A binder to this site on the kinesin light chain from Pleosporales faces a mixed chemical problem: the helical surface sets leucines, which favor burial, beside glutamates and lysines, which need water or polar partners. The binder here is a 112-residue nanobody. All structures are predicted, and each reported effect rests on a computed assessment of the interface, not a measurement.

Target sequence: MALLILQVLEGQKKELGVQHPDTLTSLNNLAVVLQDQEKYDEAEELHRKALKGSEEELGMQHPDTLQSVKNLILVLQYQGKDVEVEKLKRRLLEVT

Starting nanobody: EVQLVESGGGLVQAGGSLRLSCVASGITISTDILAWYRQPPGNERDWVATIFGTLASYADSVKGRFTVSRDNAKNTLYLQMNSLEPEDTATYYCWDFDNNIWGQGTLVTVSS

Predicted structure:
């Protein structure tokens, strides 16, 4: 599953770019699979790539960008990175 | 500036081995999604292998013969090619997904 998603992600980026909604969705899907495999460092990196792409394409306050922030918070919680978790939670409250 | 430079190509007999290198400069590739592609003479560029973190994937035509790897200290992507066949003859390119940057390629020729 993870390897297949990686191949799809590569094809989408080559044709559509990292900022395309389908590419961002595939980044998130791969990150979730990696979290289920307890590969939290890799999952974190994919969520950061998706967040960056969503910020650039849709803006910091767009609902999909806020969802990417929530996804990143979850993986950081599994890693025990509490300082950054609190910072990102504050970011969400200030947008709402 | 930012670039990827492939090396290690050459002429090799069928059954032989080569290791390709892709050295990045101007960027750090340690957290990037990285891939090898190849373009056989007169054909389109085909996917070969991808690496991200501990994950590696391969085209069916190279599984078991090729290994993609990365040395973060040298900022370098590798492709170990074993049991080479004449059908592996191509220009090999490295690609950085994160930055959307291609190398200029290195030619591999496998003779029978």
């Amino acid at each position: 599953m993870a390897l297949l998603i990686l191949q799809v992600l590569e094809g989408q980026k080559k044709e559509l770019g990292v900022q395309h909604p389908d590419t961002l969705t595939s980044l998130n899907n791969l990150a979730v699979v990696l979290q289920d495999q307890e590969k939290y460092d890799e999952a974190e990196e994919l969520h950061r790539k998706a967040l960056k792409g969503s910020e650039e394409e849709l803006g910091m306050q767009h609902p999909d960008t806020l969802q990417s922030v929530k996804n990143l918070i979850l993986v950081l919680q599994y890693q025990g990175k509490d300082v950054e978790v609190e910072k990102l939670k504050r970011r969400l409250l200030e947008v709402t | 500036e930012v670039q990827l430079v492939e090396s290690g190509g050459g002429l090799v007999q069928a059954g032989g081995s080569l290791r390709l290198s892709c050295v990045a400069s101007g960027i750090t590739i340690s957290t990037d999604i990285l891939a090898w592609y190849r373009q056989p003479p007169g054909n389109e560029r085909d996917w070969v292998a991808t690496i991200f973190g501990t994950l590696a994937s391969y085209a069916d035509s190279v599984k078991g013969r090729f290994t993609v790897s990365r040395d973060n200290a040298k900022n370098t992507l590798y492709l170990q090619m074993n049991s080479l066949e004449p059908e592996d003859t191509a220009t090999y390119y490295c690609w950085d997904f994160d930055n959307n940057i291609w190398g200029q390629g290195t030619l591999v020729t496998v003779s029978s």

Numbering is sequential along each chain and follows no antibody scheme. All substitutions are in the binder, and each variant is built on the running best, initially the starting nanobody.

## Variant 1

In CDR2, p.Thr50Ile replaces a hydrogen-bond partner of target Glu10, and p.Leu55Ser a contact with target Ala2, Leu3 and Leu34. In CDR3, p.Phe97Tyr alters a ring touching target Leu9, Val18 and Leu27. The resulting complex is likely looser than with the running best. The binder docks differently, with Tyr97 hydrogen-bonding to the target Ala50 backbone. The added hydroxyl may suit the original nonpolar patch poorly.

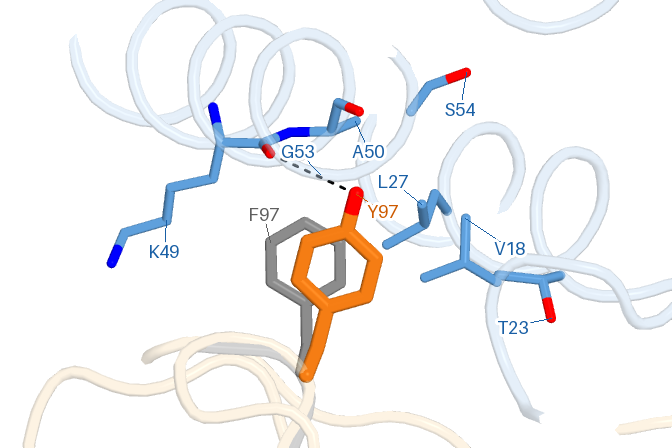
Close-up of p.Phe97Tyr near target Thr23, Leu27 and Ala50, with the old binder overlaid on the new pose (old side chain gray, new orange, target blue). Only one of the repeated predictions is pictured each time, with dashes for its possible hydrogen bonds; the discussion ignores those that don't recur across predictions.

## Variant 2

Here p.Leu55Ile reshapes the same leucine, while p.Trp95Asp removes a CDR3 ring lying against target Glu10, Lys13 and Lys14. The predicted binding verdict: worsened. Ile55 touches target Leu6 in place of its former partners, and Asp95 pairs with target Lys13 but approaches Glu10. Altered packing or charge repulsion could be responsible.

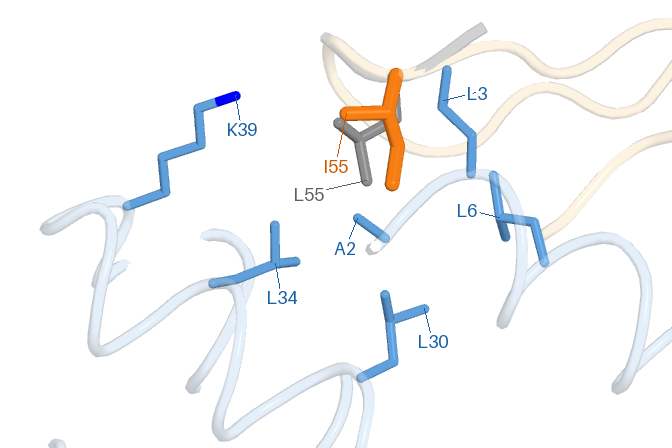
The p.Leu55Ile site with target Ala2, Leu3, Leu6 and Leu34.

## Variant 3

This variant combines p.Trp95Asp with p.Thr31Arg in CDR1, where threonine touches target Glu45 and makes a backbone hydrogen bond to Lys49. It should bind more tightly than the running best, and both substitutions carry forward. Asp95 again pairs with target Lys13, Arg31 rests against target Glu45, and binder Asp32 gains a salt bridge to target Lys49. Better charge pairing may explain the gain, although neither substitution is tested alone.

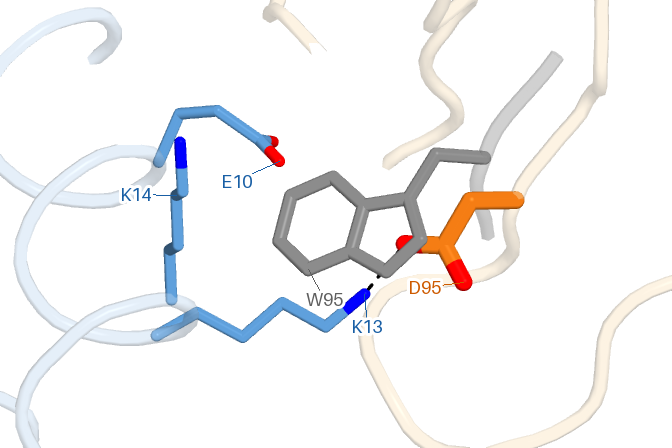
The p.Trp95Asp site with target Glu10, Lys13 and Lys14.

## Variant 4

In CDR3, p.Phe97Tyr modifies the ring against target Leu9, Lys13, Val18 and Leu27, and p.Asp98Gly replaces a salt-bridge partner of target Lys49. As modeled, the pair appears to impair binding greatly. Tyr97 no longer reaches target Leu9 and Gly98 only grazes Val18, suggesting losses in both packing and charge pairing.

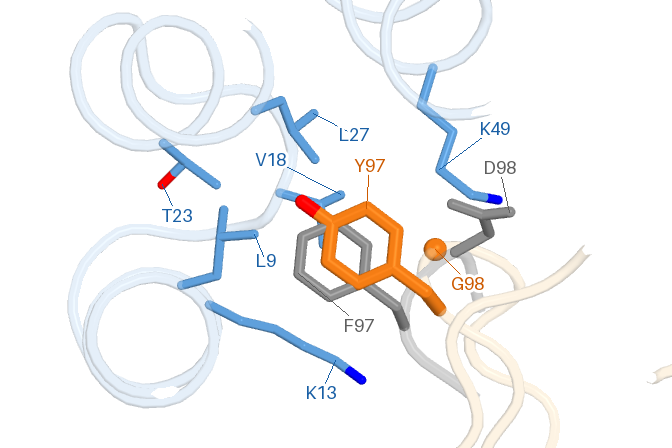
Substitutions p.Phe97Tyr and p.Asp98Gly near target Val18, Leu27 and Lys49.

## Variant 5

Substitutions p.Leu55Ser, p.Ser57Thr and p.Asp98Tyr alter, respectively, a contact with target Ala2 and Leu3, a marginal CDR2 contact, and the bridge to target Lys49. Relative to the running best, they are predicted to strongly disfavor complex formation. Thr57 and Tyr98 both find packing, which probably cannot offset the missing bridge and the scant contact made by Ser55.

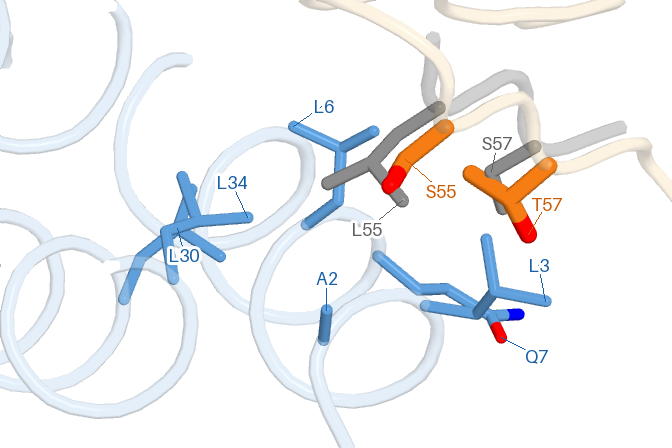
Substitutions p.Leu55Ser and p.Ser57Thr near target Ala2, Leu3, Leu6 and Gln7.

## Variant 6

Here p.Phe52Leu replaces a CDR2 ring against target Leu34, Glu42, Glu45 and Leu46, and p.Phe97Gln replaces the ring beside target Leu9. The mutant should bind far less avidly than the running best. No reliable binding geometry emerges, so lost aromatic packing is only a plausible explanation.

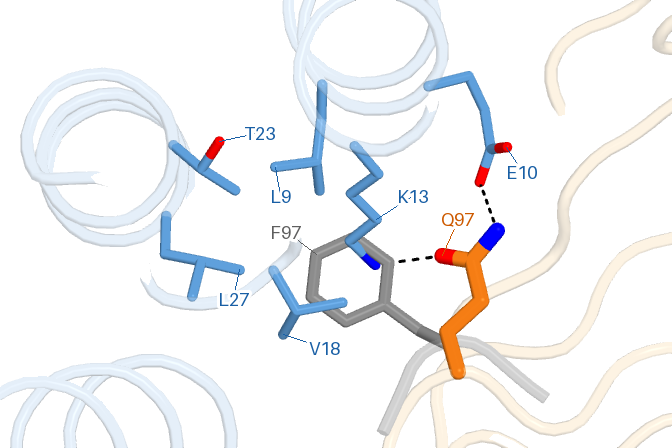
The p.Phe97Gln site with target Leu9, Val18 and Leu27.

## Variant 7

The same CDR2 ring changes through p.Phe52Val, alongside p.Asp96Ser at a CDR3 backbone hydrogen bond to target Lys13. The complex is likely much looser than with the running best. Ser96 keeps that bond, whereas Val52 reaches only target Leu6 and Glu42, making reduced packing at position 52 the likelier cause.

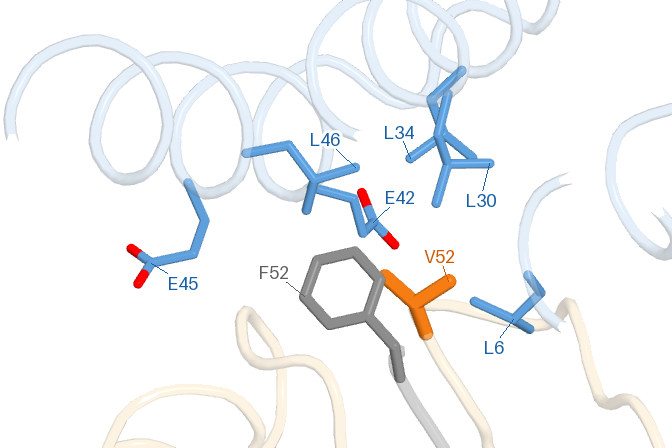
The p.Phe52Val site with target Leu6, Leu34, Glu42 and Leu46.

## Variant 8

Substitutions p.Phe52Gln and p.Phe97Tyr change both interface phenylalanines, while p.Ser57Ile enlarges a residue that skims target Leu3, Leu6 and Gln7. The computed binding verdict: greatly worsened. The binder cannot be placed with confidence, perhaps because both nonpolar contacts become more polar.

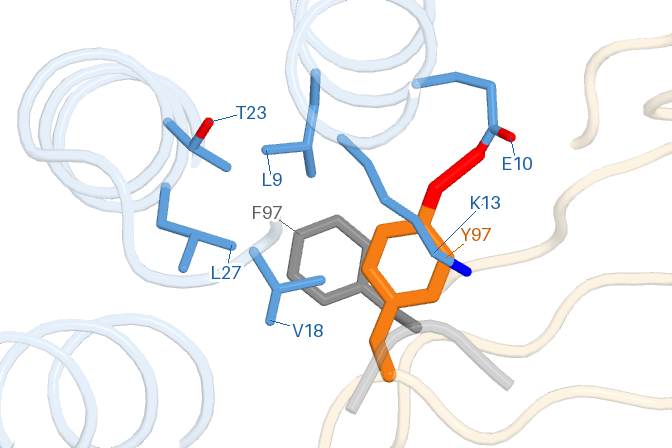
The p.Phe97Tyr site with target Leu9, Lys13 and Leu27.

## Variant 9

In CDR1, p.Ala35Arg lengthens a residue just reaching target Glu10, while p.Phe52Ser removes the ring against target Leu46. This variant should bind much less tightly than the running best. Its contacts are uncertain, but crowding by arginine and lost ring packing are both possible.

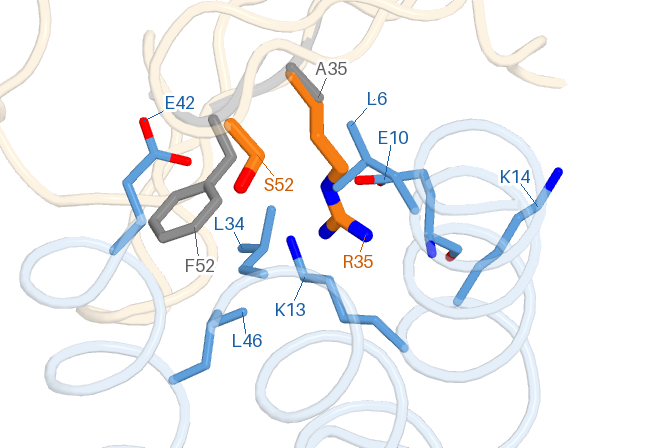
Substitutions p.Phe52Ser and p.Ala35Arg, overlaid on the earlier pose, near target Glu10, Glu42 and Leu46.

## Variant 10

Substitutions p.Ala35Ser, p.Gly53Tyr and p.Ser57Pro replace small CDR1 and CDR2 residues that only brush target Glu10, Glu42 and the Leu3 region, respectively. As modeled, they appear to enhance binding, and all three carry forward. Ser35 hydrogen-bonds to target Glu10 as binder Thr50 ceases to. Tyr53 lies against target Asp41 and Glu42, and Pro57 against target Leu3, Leu6 and Gln7. Together they probably fill underused space.

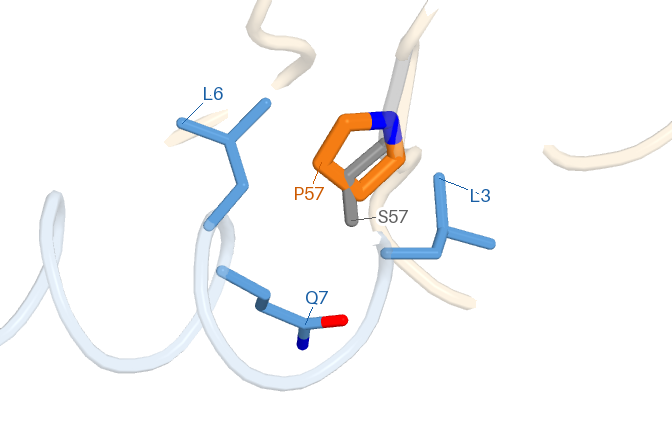
The p.Ser57Pro site with target Leu3, Leu6 and Gln7.

## Variant 11

Here p.Asp32Asn and p.Asp95Arg replace the salt-bridge partners of target Lys49 and Lys13, and p.Asp96Ser alters a faint contact with the latter. Relative to the running best, they are predicted to disfavor complex formation. Asn32 retains a hydrogen bond, but Arg95 puts positive charge beside target Lys13, suggesting poorer electrostatic matching.

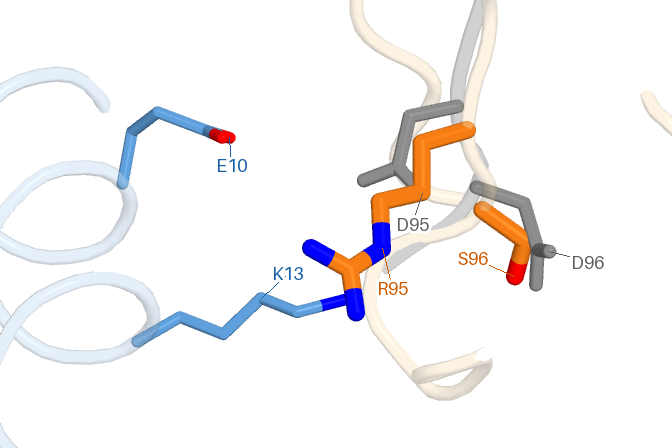
Substitutions p.Asp95Arg and p.Asp96Ser near target Glu10 and Lys13.

## Variant 12

Substitutions p.Phe52Tyr and p.Tyr53Leu change the two rings around target Glu42, and p.Phe97Leu the ring spanning target Leu9 and Leu27. The mutant should bind far less avidly than the running best. No dependable pose is found; even these conservative exchanges may together spoil the fit.

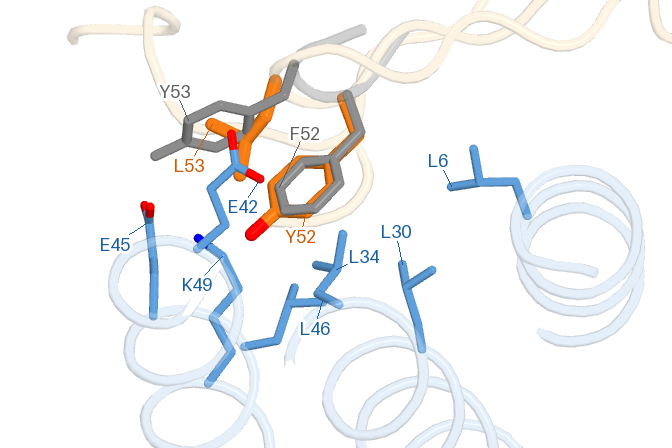
Substitutions p.Phe52Tyr and p.Tyr53Leu near target Leu6, Glu42 and Leu46.

## Variant 13

Here p.Ser35Tyr enlarges a hydrogen-bond partner of target Glu10, and p.Leu55Gly removes a side chain touching target Ala2, Leu6 and Leu34. The complex is likely much looser than with the running best. Its geometry is unresolved, though crowding at position 35 or a cavity at 55 could contribute.

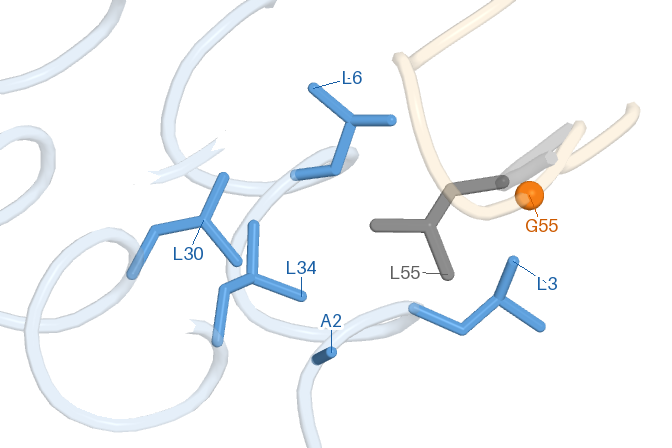
Substitution p.Leu55Gly, overlaid on the earlier pose, near target Ala2, Leu6 and Leu34.

## Variant 14

Substitution p.Phe52Arg puts a charge where the ring meets target Leu6, Glu42, Glu45 and Leu46, while p.Tyr53Gly removes the ring over target Asp41. The predicted binding verdict: greatly worsened. No trustworthy arrangement results. Despite the nearby glutamates, arginine may be a poor replacement for a flat nonpolar surface.

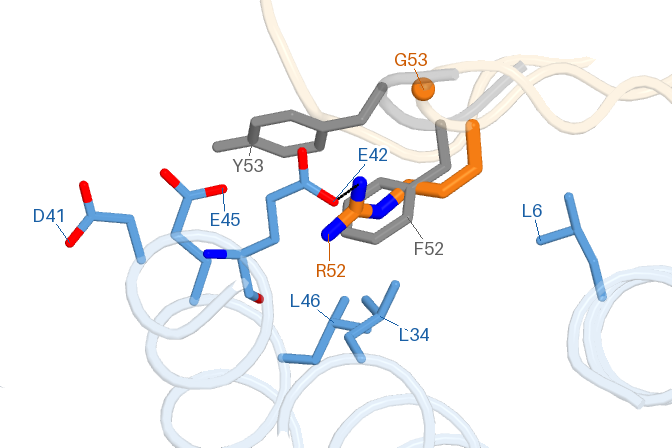
Substitutions p.Phe52Arg and p.Tyr53Gly near target Asp41, Glu42 and Leu46.

## Variant 15

Substitutions p.Thr50Ile, p.Asp96Phe and p.Phe97Leu alter a contact with target Leu6, a faint one with Lys13, and the broad contact around Val18. This variant should bind much less tightly than the running best. Ile50 adds contact with target Glu10, but Leu97 loses target Leu9, Leu27 and Lys49, suggesting that leucine covers this patch inadequately.

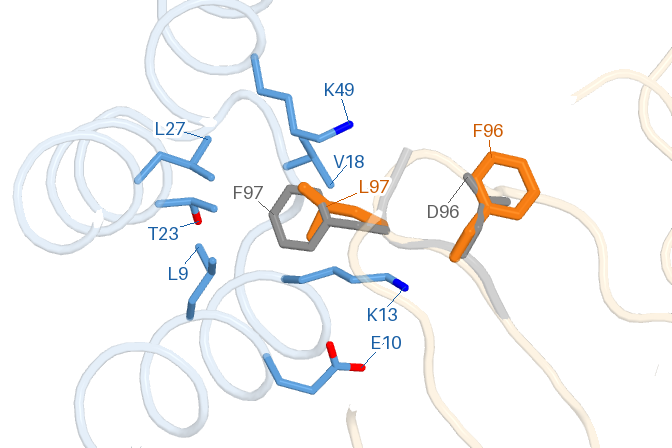
Substitutions p.Phe97Leu and p.Asp96Phe near target Leu9, Lys13, Val18 and Leu27.

## Variant 16

Here p.Arg31Trp changes a residue grazing target Glu45, p.Ile33Asp one touching target Leu6 and Lys49, and p.Tyr53His the ring over target Asp41 and Glu42. As modeled, the set appears to impair binding severely. Without a credible pose, the cost of burying Asp33 beside a leucine remains conjecture.

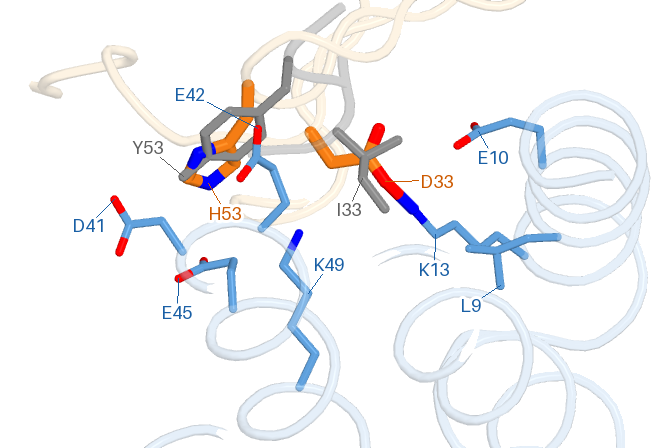
Substitutions p.Ile33Asp and p.Tyr53His near target Asp41, Glu42 and Lys49.

## Variant 17

Substitution p.Ser35Arg replaces the serine bonded to target Glu10, and p.Phe97Val the ring against target Leu9, Val18 and Leu27. Relative to the running best, they are predicted to strongly disfavor complex formation. The pose shifts: Arg35 pairs with target Glu10 but nears Lys14, and Val97 touches only target Glu10. The new salt bridge apparently cannot compensate for the disrupted packing.

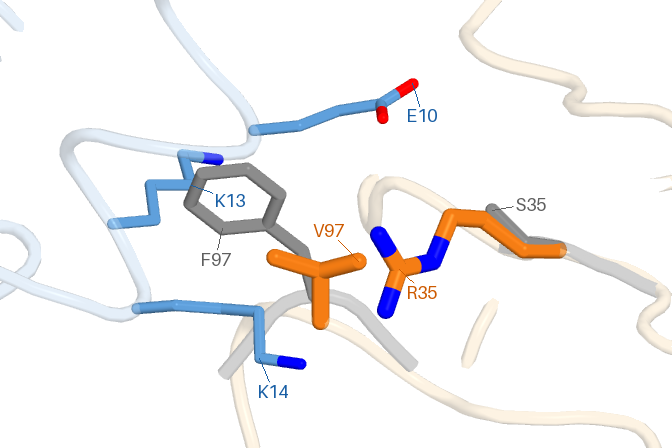
Substitutions p.Phe97Val and p.Ser35Arg near target Glu10, Lys13 and Lys14, with the old binder overlaid on the new pose.

## Variant 18

Substitutions p.Phe52Asn, p.Pro57Thr and p.Asp98Tyr change two residues against target Leu6 and a salt-bridge partner of target Lys49. The mutant should bind far less avidly than the running best. No contacts can be assigned reliably, so the cause stays open.

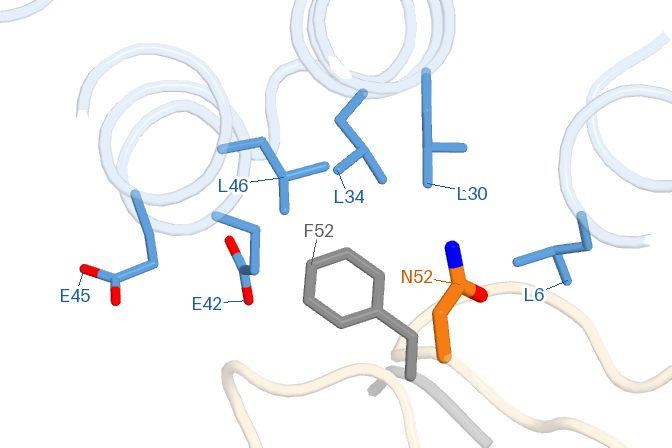
The p.Phe52Asn site with target Leu6, Glu42 and Leu46.

## Variant 19

Here p.Pro57Leu alters the contact with target Leu3, Leu6 and Gln7, and p.Asp95Trp reverts the partner of target Lys13. The complex is likely much looser than with the running best. Leu57 keeps the same neighbors and Trp95 regains its original packing, but the bridge to target Lys13 disappears, as does that between binder Asp32 and target Lys49. Lost charge pairing or lost proline rigidity may be responsible.

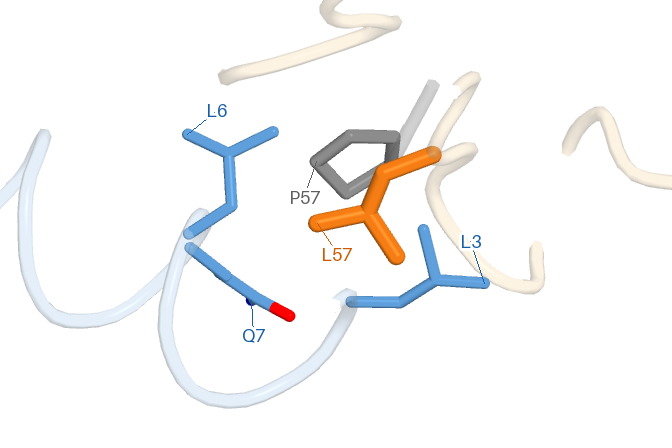
The p.Pro57Leu site with target Leu3, Leu6 and Gln7.

## Overall best design

Variant 10 is the overall best, carrying p.Thr31Arg, p.Ala35Ser, p.Gly53Tyr, p.Ser57Pro and p.Trp95Asp. It is predicted to bind far better than the starting nanobody, through a confidently modeled interface.

Final sequence: EVQLVESGGGLVQAGGSLRLSCVASGITISRDILSWYRQPPGNERDWVATIFYTLAPYADSVKGRFTVSRDNAKNTLYLQMNSLEPEDTATYYCDDFDNNIWGQGTLVTVSS

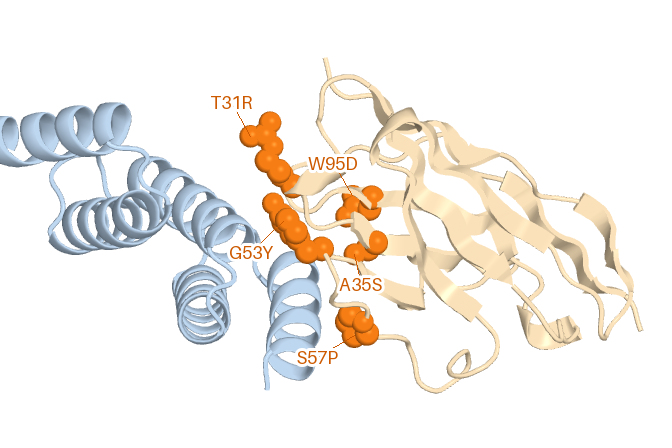
The whole final complex, with the target pale blue, the binder pale orange and side chains differing from the start as orange spheres.

## What the target wants

Because substitutions always come in groups, preferences at single positions are inferences. The predictions favor two phenylalanine anchors: binder Phe52 against target Leu6, Glu42, Glu45 and Leu46, and binder Phe97 against target Leu9, Val18 and Leu27. Every variant replacing either fares worse, even with tyrosine or leucine. Binder Ile33, Leu55 and Pro57 extend the nonpolar cover around target Leu6, and binder Tyr53 covers target Asp41 and Glu42.

Around this packing, the predictions favor binder aspartates at 32 and 98 for target Lys49 and at 95 for target Lys13, with the hydroxyls of binder Ser35 and Tyr37 serving target Glu10. They argue against bulky residues at binder position 35, shrinking or adding polarity to the nonpolar anchors, and removing the acids that meet the target's lysines.